The target, a bacterial peptidase A2 domain-containing protein: MKLLFPYESEKSHIFGTVKRPIVNVSFWSKKRKRWFNYMMIVDTGADYTLLPYSASEDLDVVLEKEAKEFRTFGIGGSETVYLIQNFKIKIGKIDLAIPVGFLSRDDIPPLLGRQECLNKFNLLFSNFVTSFDSVINQATKRKK

The starting design, a 64-residue minibinder: MIRASGYADDDGTIYVFIIVEDEDGKNVSYEEEFTIKFSDDNESVIEAIEKAEELAKEKVKKLQ

Co-folded model of the target and the binder:
């Protein structure tokens, strides 16, 4: 199965307007029993998916009870990441269970990363479209 | 506030995710399907998705 997402236009202080590979991703809140949607940068440089702190409040995730705490080395030095495994998401029509790290700050954009997520696709970034081609579905189906 | 975010699959169907935010920042979202012809080139795909997004926004505004 192949999904095609247009880039999104965003303001850039330096370049005026840029087009970025941004996709809508749905996250399941188990406690609120509903989907929450984030426009996420497709980030092949991110080992795993990262959300700002406020997303934990939206999704009603109690980080000190539900997450494992890890340290990561970032721009401003070391930071704490609250990691939840097997978080239920949707990318278009494709259901996944992925690790999600919540940072203790809100000044970052949501980042869609590789572990259990981008690594499951053949990705193509071309002419303002991001193509997600699921390699798992190709093993079970001949036709497209 | 109404936002629309569309994508296409390889069977030629366009899906538009519509997000309607209330005053508290809570949102309600749903997905609409559209069949708008497009060719294999990205410009055609983008144009079709943008048209579907506009149609979806118009539909939601009429329900308000």
């Amino acid at each position: 199965m192949k999904l095609l997402f247009p880039y999104e236009s965003e303001k850039s202080h330096i370049f005026g307007t840029v087009k970025r590979p941004i996709v809508n991703v749905s996250f399941w809140s188990k406690k609120r029993k509903r989907w929450f949607n984030y426009m996420m940068i497709v980030d092949t440089g991110a080992d795993y998916t990262l959300l700002p702190y406020s997303a934990s409040e939206d999704l009603d995730v109690v980080l000190e009870k539900e997450a494992k705490e890890f340290r990561t080395f970032g721009i401003g030095g070391s930071e704490t990441v609250y990691l939840i495994q097997n978080f239920k998401i949707k990318i278009g029509k494709i259901d996944l269970a992925i690790p999600v790290g919540f940072l203790s700050r809100d000044d970052i954009p949501p980042l869609l990363g590789r572990q259990e997520c981008l690594n499951k696709f053949n990705l193509l970034f071309s002419n303002f479209v991001t193509s997600f081609d699921s390699v798992i579905n190709q093993a079970t189906k001949r036709k497209k | 506030m109404i936002r629309a975010s569309g994508y296409a699959d390889d069977d030629g169907t366009i899906y538009v995710f519509i997000i309607v935010e209330d005053e508290d920042g809570k949102n309600v979202s749903y997905e609409e399907e559209f069949t708008i012809k497009f060719s294999d080139d990205n410009e055609s795909v983008i144009e079709a998705i943008e048209k579907a997004e506009e149609l979806a926004k118009e539909k939601v505004k009429k329900l308000q």

The site centered on the target's first strand, M1 to E8, which paired with the binder's first strand. The binder's sheet also reached the target's N37, M39, G92 and K93, while its helix lay against L4, P6 and S126 to V129. Every structure and binding effect here was computed, not measured. Each mutant was made from the incumbent, the best design so far, and all replacements are in the binder.

In N42D+V60A, the old N42 had hydrogen-bonded to the backbone of the target's S126 and N127, while V60 had no steady contact. The pair was predicted to leave binding about unchanged, and the start remained the incumbent. D42 still touched the target's N127 and V129, perhaps enough to compensate.

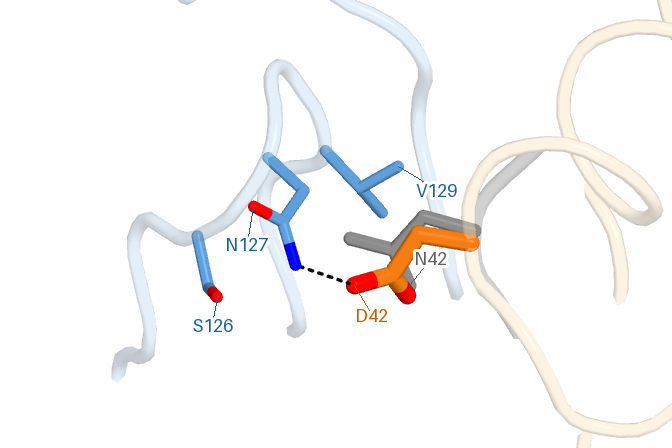
N42D near the target's S126, N127 and V129, with the old side chain gray, the new one orange and target residues blue. Dashes in these pictures mark polar contacts in a single prediction; a bond that most other predictions lack is treated as absent in the text.

D10E+I19Y changed a loop residue bonded to the target's K2 and a strand residue that grazed its N24 and N37. In the prediction, this mutant outperformed the start and became the incumbent. E10 kept the backbone pairing and Y19 made no steady contact in this model, so the gain had no obvious source.

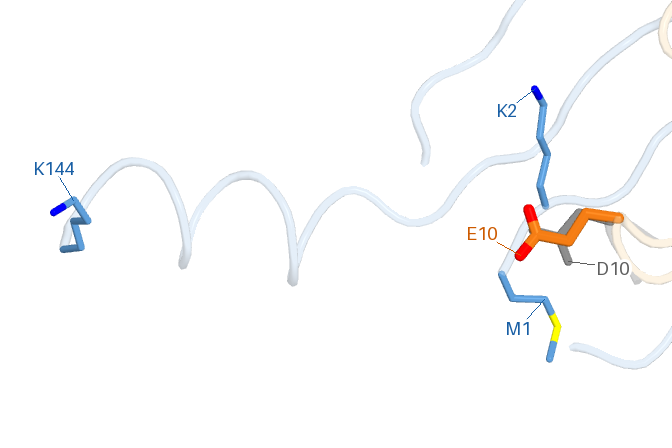
D10E with the target's M1, K2 and K144.

Next came A8F+I46Y. A8 had paired with the backbone of the target's L4, and I46 had touched its F128 and V129. Predicted binding suffered badly. Both new rings pressed on the target's P6, and the binder's V45 lost the target's L4, suggesting crowding between strand and helix.

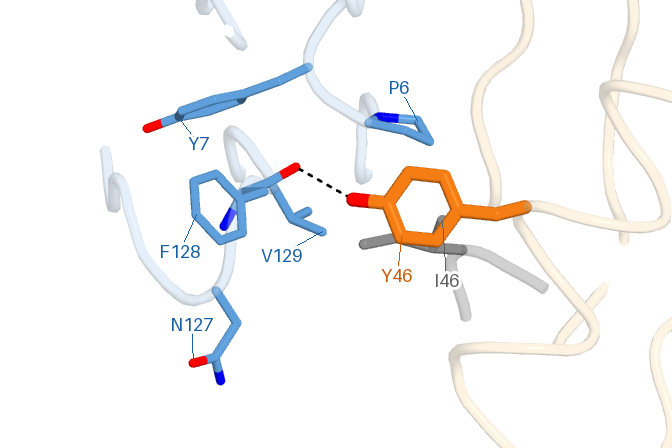
I46Y with the target's P6, F128 and V129.

A8Q+Y15D+F17L+I49V altered residues touching, respectively, the target's L4, K93, N24 and N37, and P6. This variant was predicted to bind worse. The pose shifted, D15 lost the target's K93 and L17 made only glancing contact, so removing two rings may have weakened the sheet's hold.

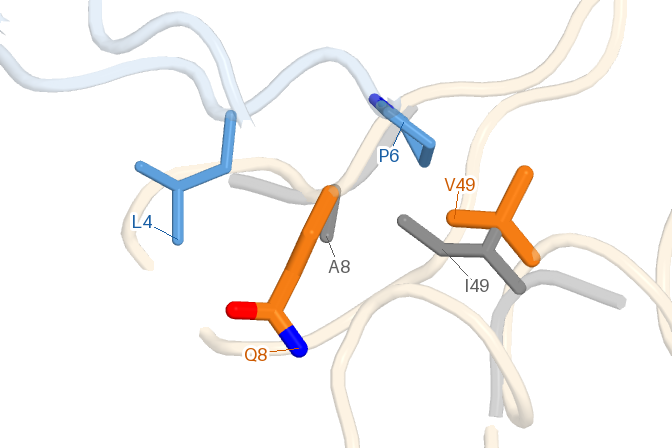
A8Q and I49V with the target's L4 and P6.

F17S+V45W replaced the ring against the target's N24 and N37 and the valine against its L4. Predicted affinity weakened. W45 reached the target's V129, but S17 had no steady partner and the pose moved. Either lost packing or added bulk could have been responsible.

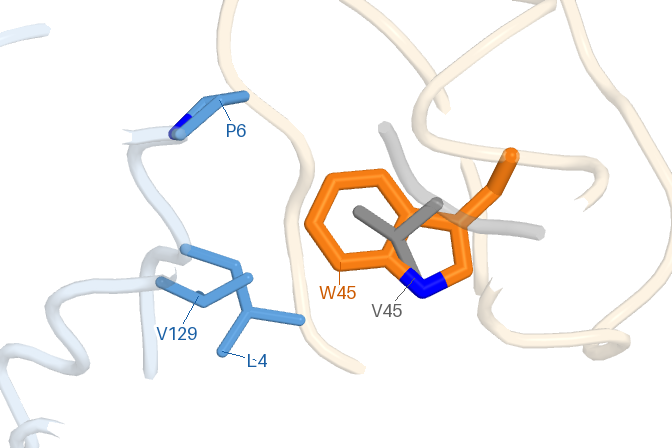
V45W with the target's L4, P6 and V129.

In Y7F+I49V, the old Y7 had touched the target's L3, F5 and G92 and bonded to its K93 backbone, while I49 had met its P6. The models showed tighter binding, making this the incumbent. F7 kept the target's F5 and G92, and V49 kept P6. The binder's R3 gained salt bridges to the target's E8 and E10, so a small resettling may have helped.

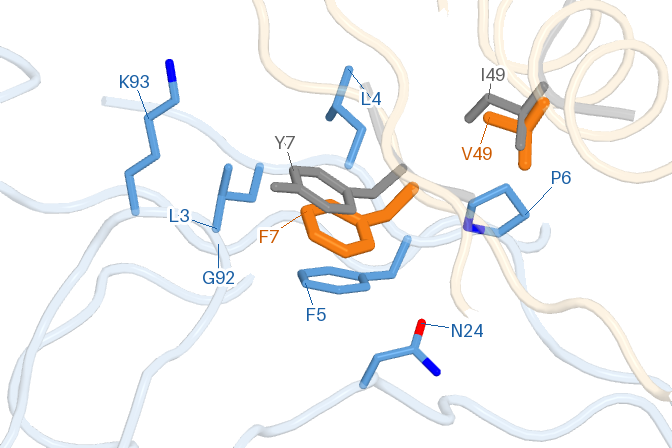
Y7F and I49V with the target's L3, F5, P6, G92 and K93.

N27I+Y30E changed two third-strand residues without steady target contacts. It was predicted to make a poorer binder than the incumbent. I27 met the target's Y38 and E30 formed a salt bridge with its R34, but the binder's R3 lost the target's E8 and M39, possibly the greater cost.

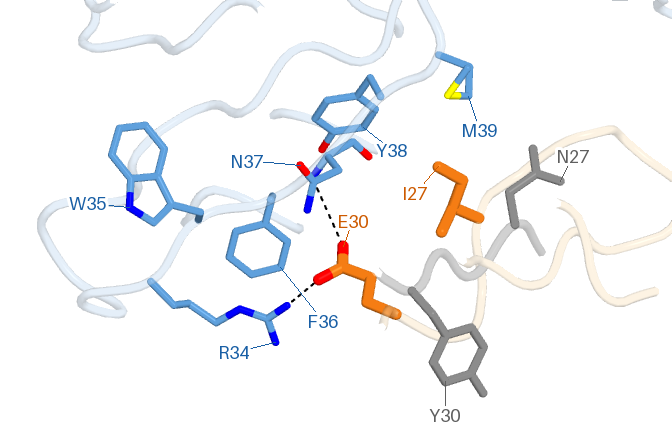
Y30E and N27I with the target's R34, N37 and Y38, the old binder laid onto the new pose.

F7Y+E10D+E31P+N42D involved residues touching the target's F5, K2, N37 and N127, respectively. The modelled mutant fell far short of the incumbent. Y7 and D10 held their partners, but P31 and D42 had no steady ones. Proline also lacks the backbone NH used in strand pairing, which may have disturbed the sheet.

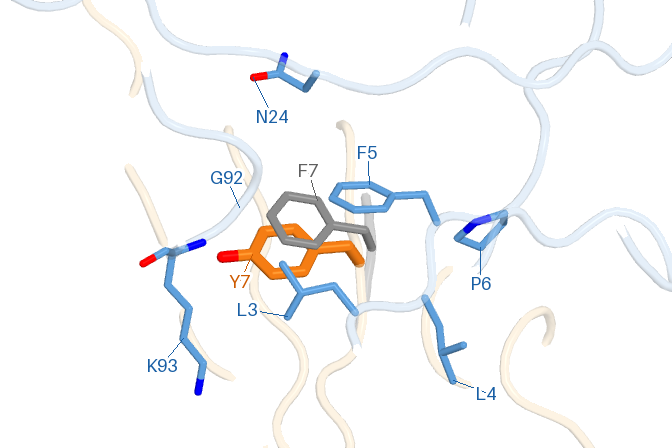
F7Y with the target's L3, F5, G92 and K93.

Then came A8L+Y30E, at the alanine paired with the target's L4 and the tyrosine with no steady partner. It hurt predicted binding severely. L8 added packing on the target's L4, yet the binder's R3 lost its salt bridges. Like phenylalanine and glutamine, leucine may have been too large here, though Y30E could share the blame.

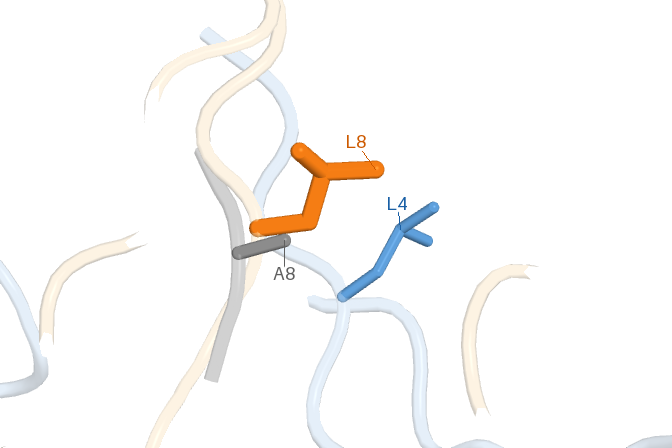
A8L with the target's L4.

E10W+F17H+E31A+N42D replaced residues contacting the target's K2, N24, N37 and N127. This variant was expected to bind far worse. The pose shifted, W10 kept only backbone pairing, H17 made faint contact, and A31 and D42 had no steady partners. Several anchors seemed to have loosened together.

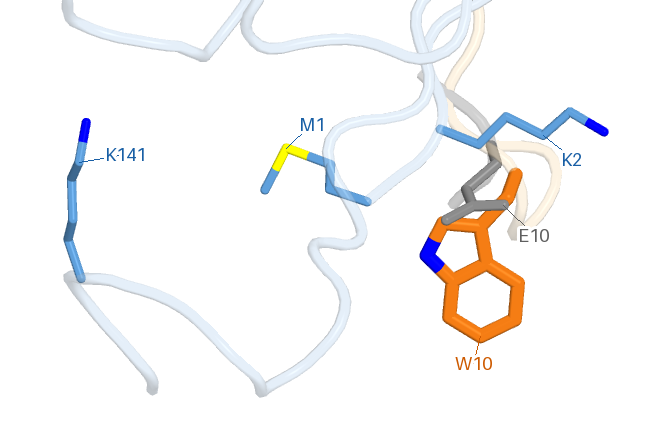
E10W with the target's M1, K2 and K141.

F7Y+Y30E changed the ring against the target's F5 and G92, along with the unengaged Y30. Computed affinity dropped sharply. Y7 gained contacts and E30 touched the target's R34, but the binder's R3 again lost its salt bridges. Y30 might have supported the binder's own sheet, though the contacts could not establish that.

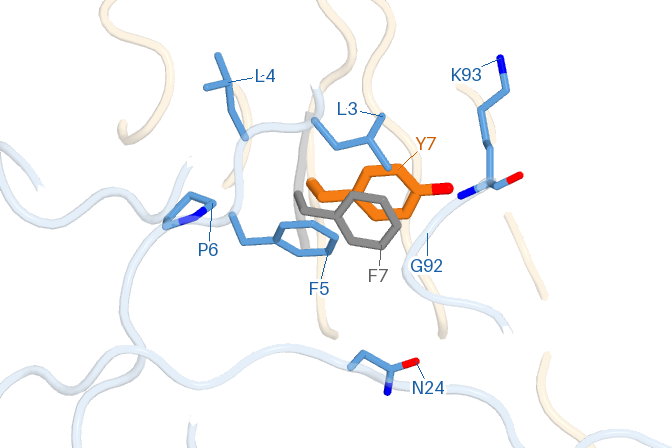
F7Y with the target's L3, F5, G92 and K93.

R3H+S5Q+A8F+D9F rewrote the first strand, where R3 and S5 had bonded to the target's E8, A8 had paired with its L4 and D9 had touched its L3. The prediction was for much looser binding. No reliable pose emerged, so disruption of the strand pairing was only a guess.

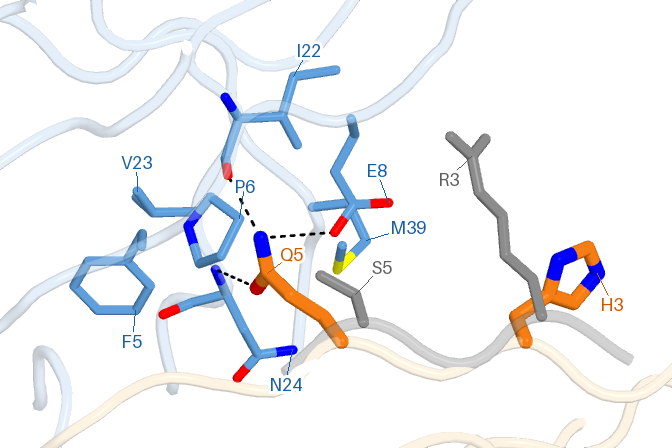
S5Q and R3H with the target's E8, N24 and M39.

Y30E+S39D placed acids at two positions lacking steady target contacts. It was predicted to leave a much poorer binder. E30 touched the target's R34, D39 found no partner, and the binder's R3 and S5 lost polar contacts. A fourth setback involving Y30E cast suspicion on it, although it was never tried alone.

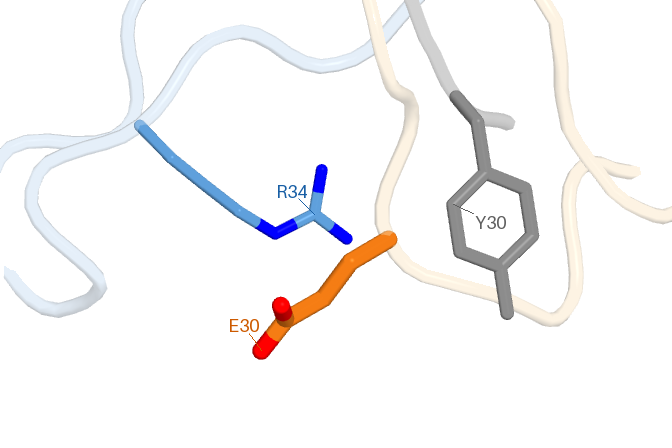
Y30E with the target's R34, the old binder laid onto the new pose.

In R3L+I46L, the old R3 had bridged to the target's E8 and E10, and I46 had touched its P6 and V129. The modelled mutant underperformed the incumbent. L46 kept both partners, while L3 retained only the target's M39, pointing to the lost positive charge beside an acidic patch.

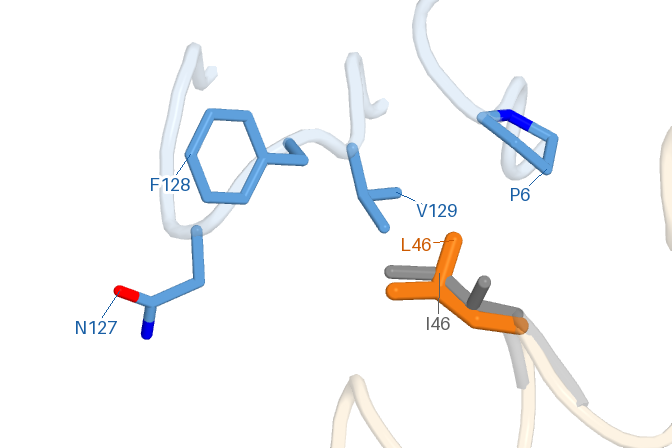
I46L with the target's P6, F128 and V129.

Next was E10D+Y19R. E10 had paired with the target's K2, and in the incumbent Y19 bonded to its N24 and lay across N37, Y38 and M39. Predicted binding was hurt badly. D10 kept the same contacts, but R19 lost the target's N24 and Y38, suggesting that a flat ring suited this surface better.

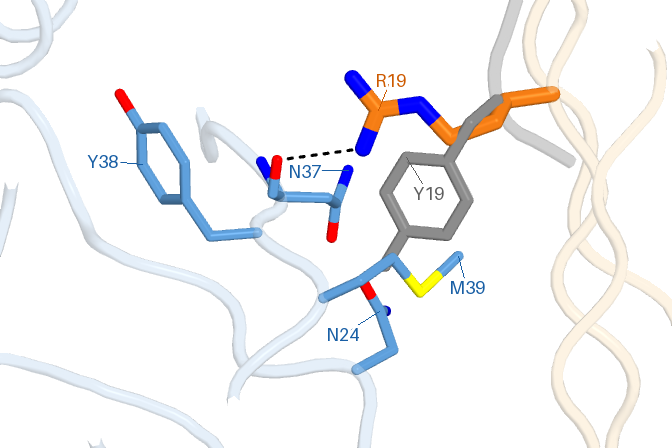
Y19R with the target's N24, N37, Y38 and M39.

In F7Y+V20L+E53K+V60A, the old F7 had touched the target's F5 and G92, E53 had sat near its E8, and neither valine had a steady contact. This variant was predicted to bind better, and it became the incumbent. Y7 regained the target's L3, and K53 turned a like-charge encounter with E8 into a salt bridge. That reversal was the likeliest explanation, though it was not isolated.

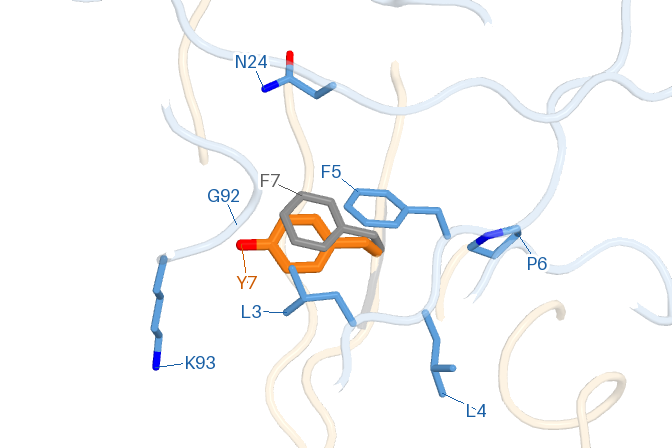
F7Y with the target's L3, F5, G92 and K93.

E10Q+F17L changed the loop residue against the target's M1 and K2 and the ring against its N24 and N37. Predicted affinity fell. Both replacements kept those partners, so the contacts did not explain the loss.

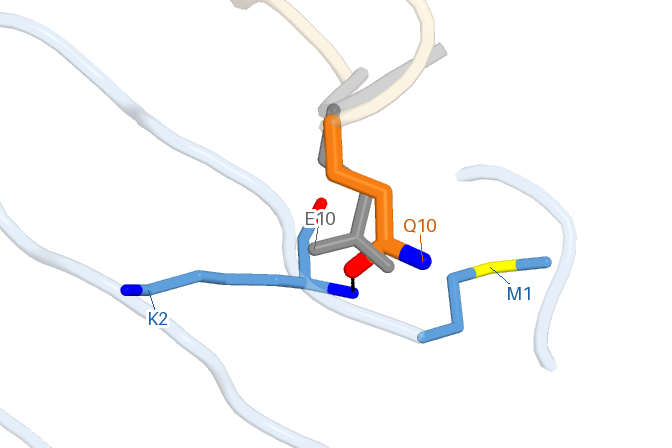
E10Q with the target's M1 and K2.

The best design, predicted to bind far better than the start and with a confidently modelled interface, carried D10E+I19Y+V20L+I49V+E53K+V60A, with position 7 back at tyrosine: MIRASGYADEDGTIYVFIYLEDEDGKNVSYEEEFTIKFSDDNESVIEAVEKAKELAKEKAKKLQ

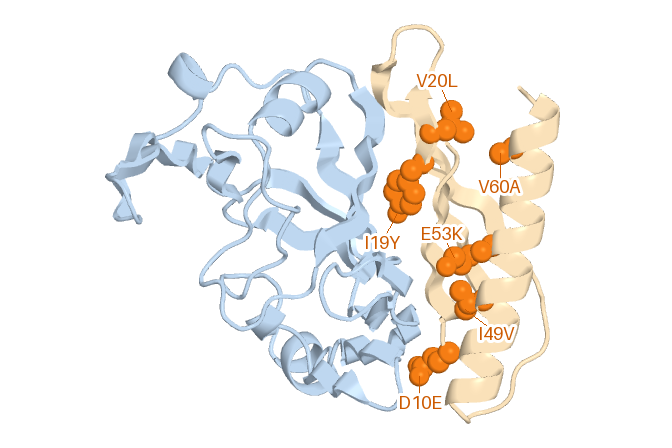
The final complex, with the target pale blue, the binder pale orange and side chains that differ from the start as orange spheres.

The predictions favored a binder that paired backbones with the target's K2 and L4, using glutamate at position 10 and a small alanine at 8. They favored aromatic rings along the sheet: tyrosine or phenylalanine at 7 against the target's F5 and G92, Y15 against its K93, and F17 and Y19 over its N24 and N37. On the helix, they preferred modest aliphatic side chains at 45, 46 and 49 for the target's L4, P6 and V129, with N42 bonding to its S126 backbone. Near the target's acidic E8, they favored positive charge, from R3 or K53.

The changes to avoid were added bulk at 8, 45 or 46, loss of the rings at 17 or 19, and glutamate at 30. Every mutant carrying one was predicted to bind worse, but replacements always came in groups, so each preference remains an inference.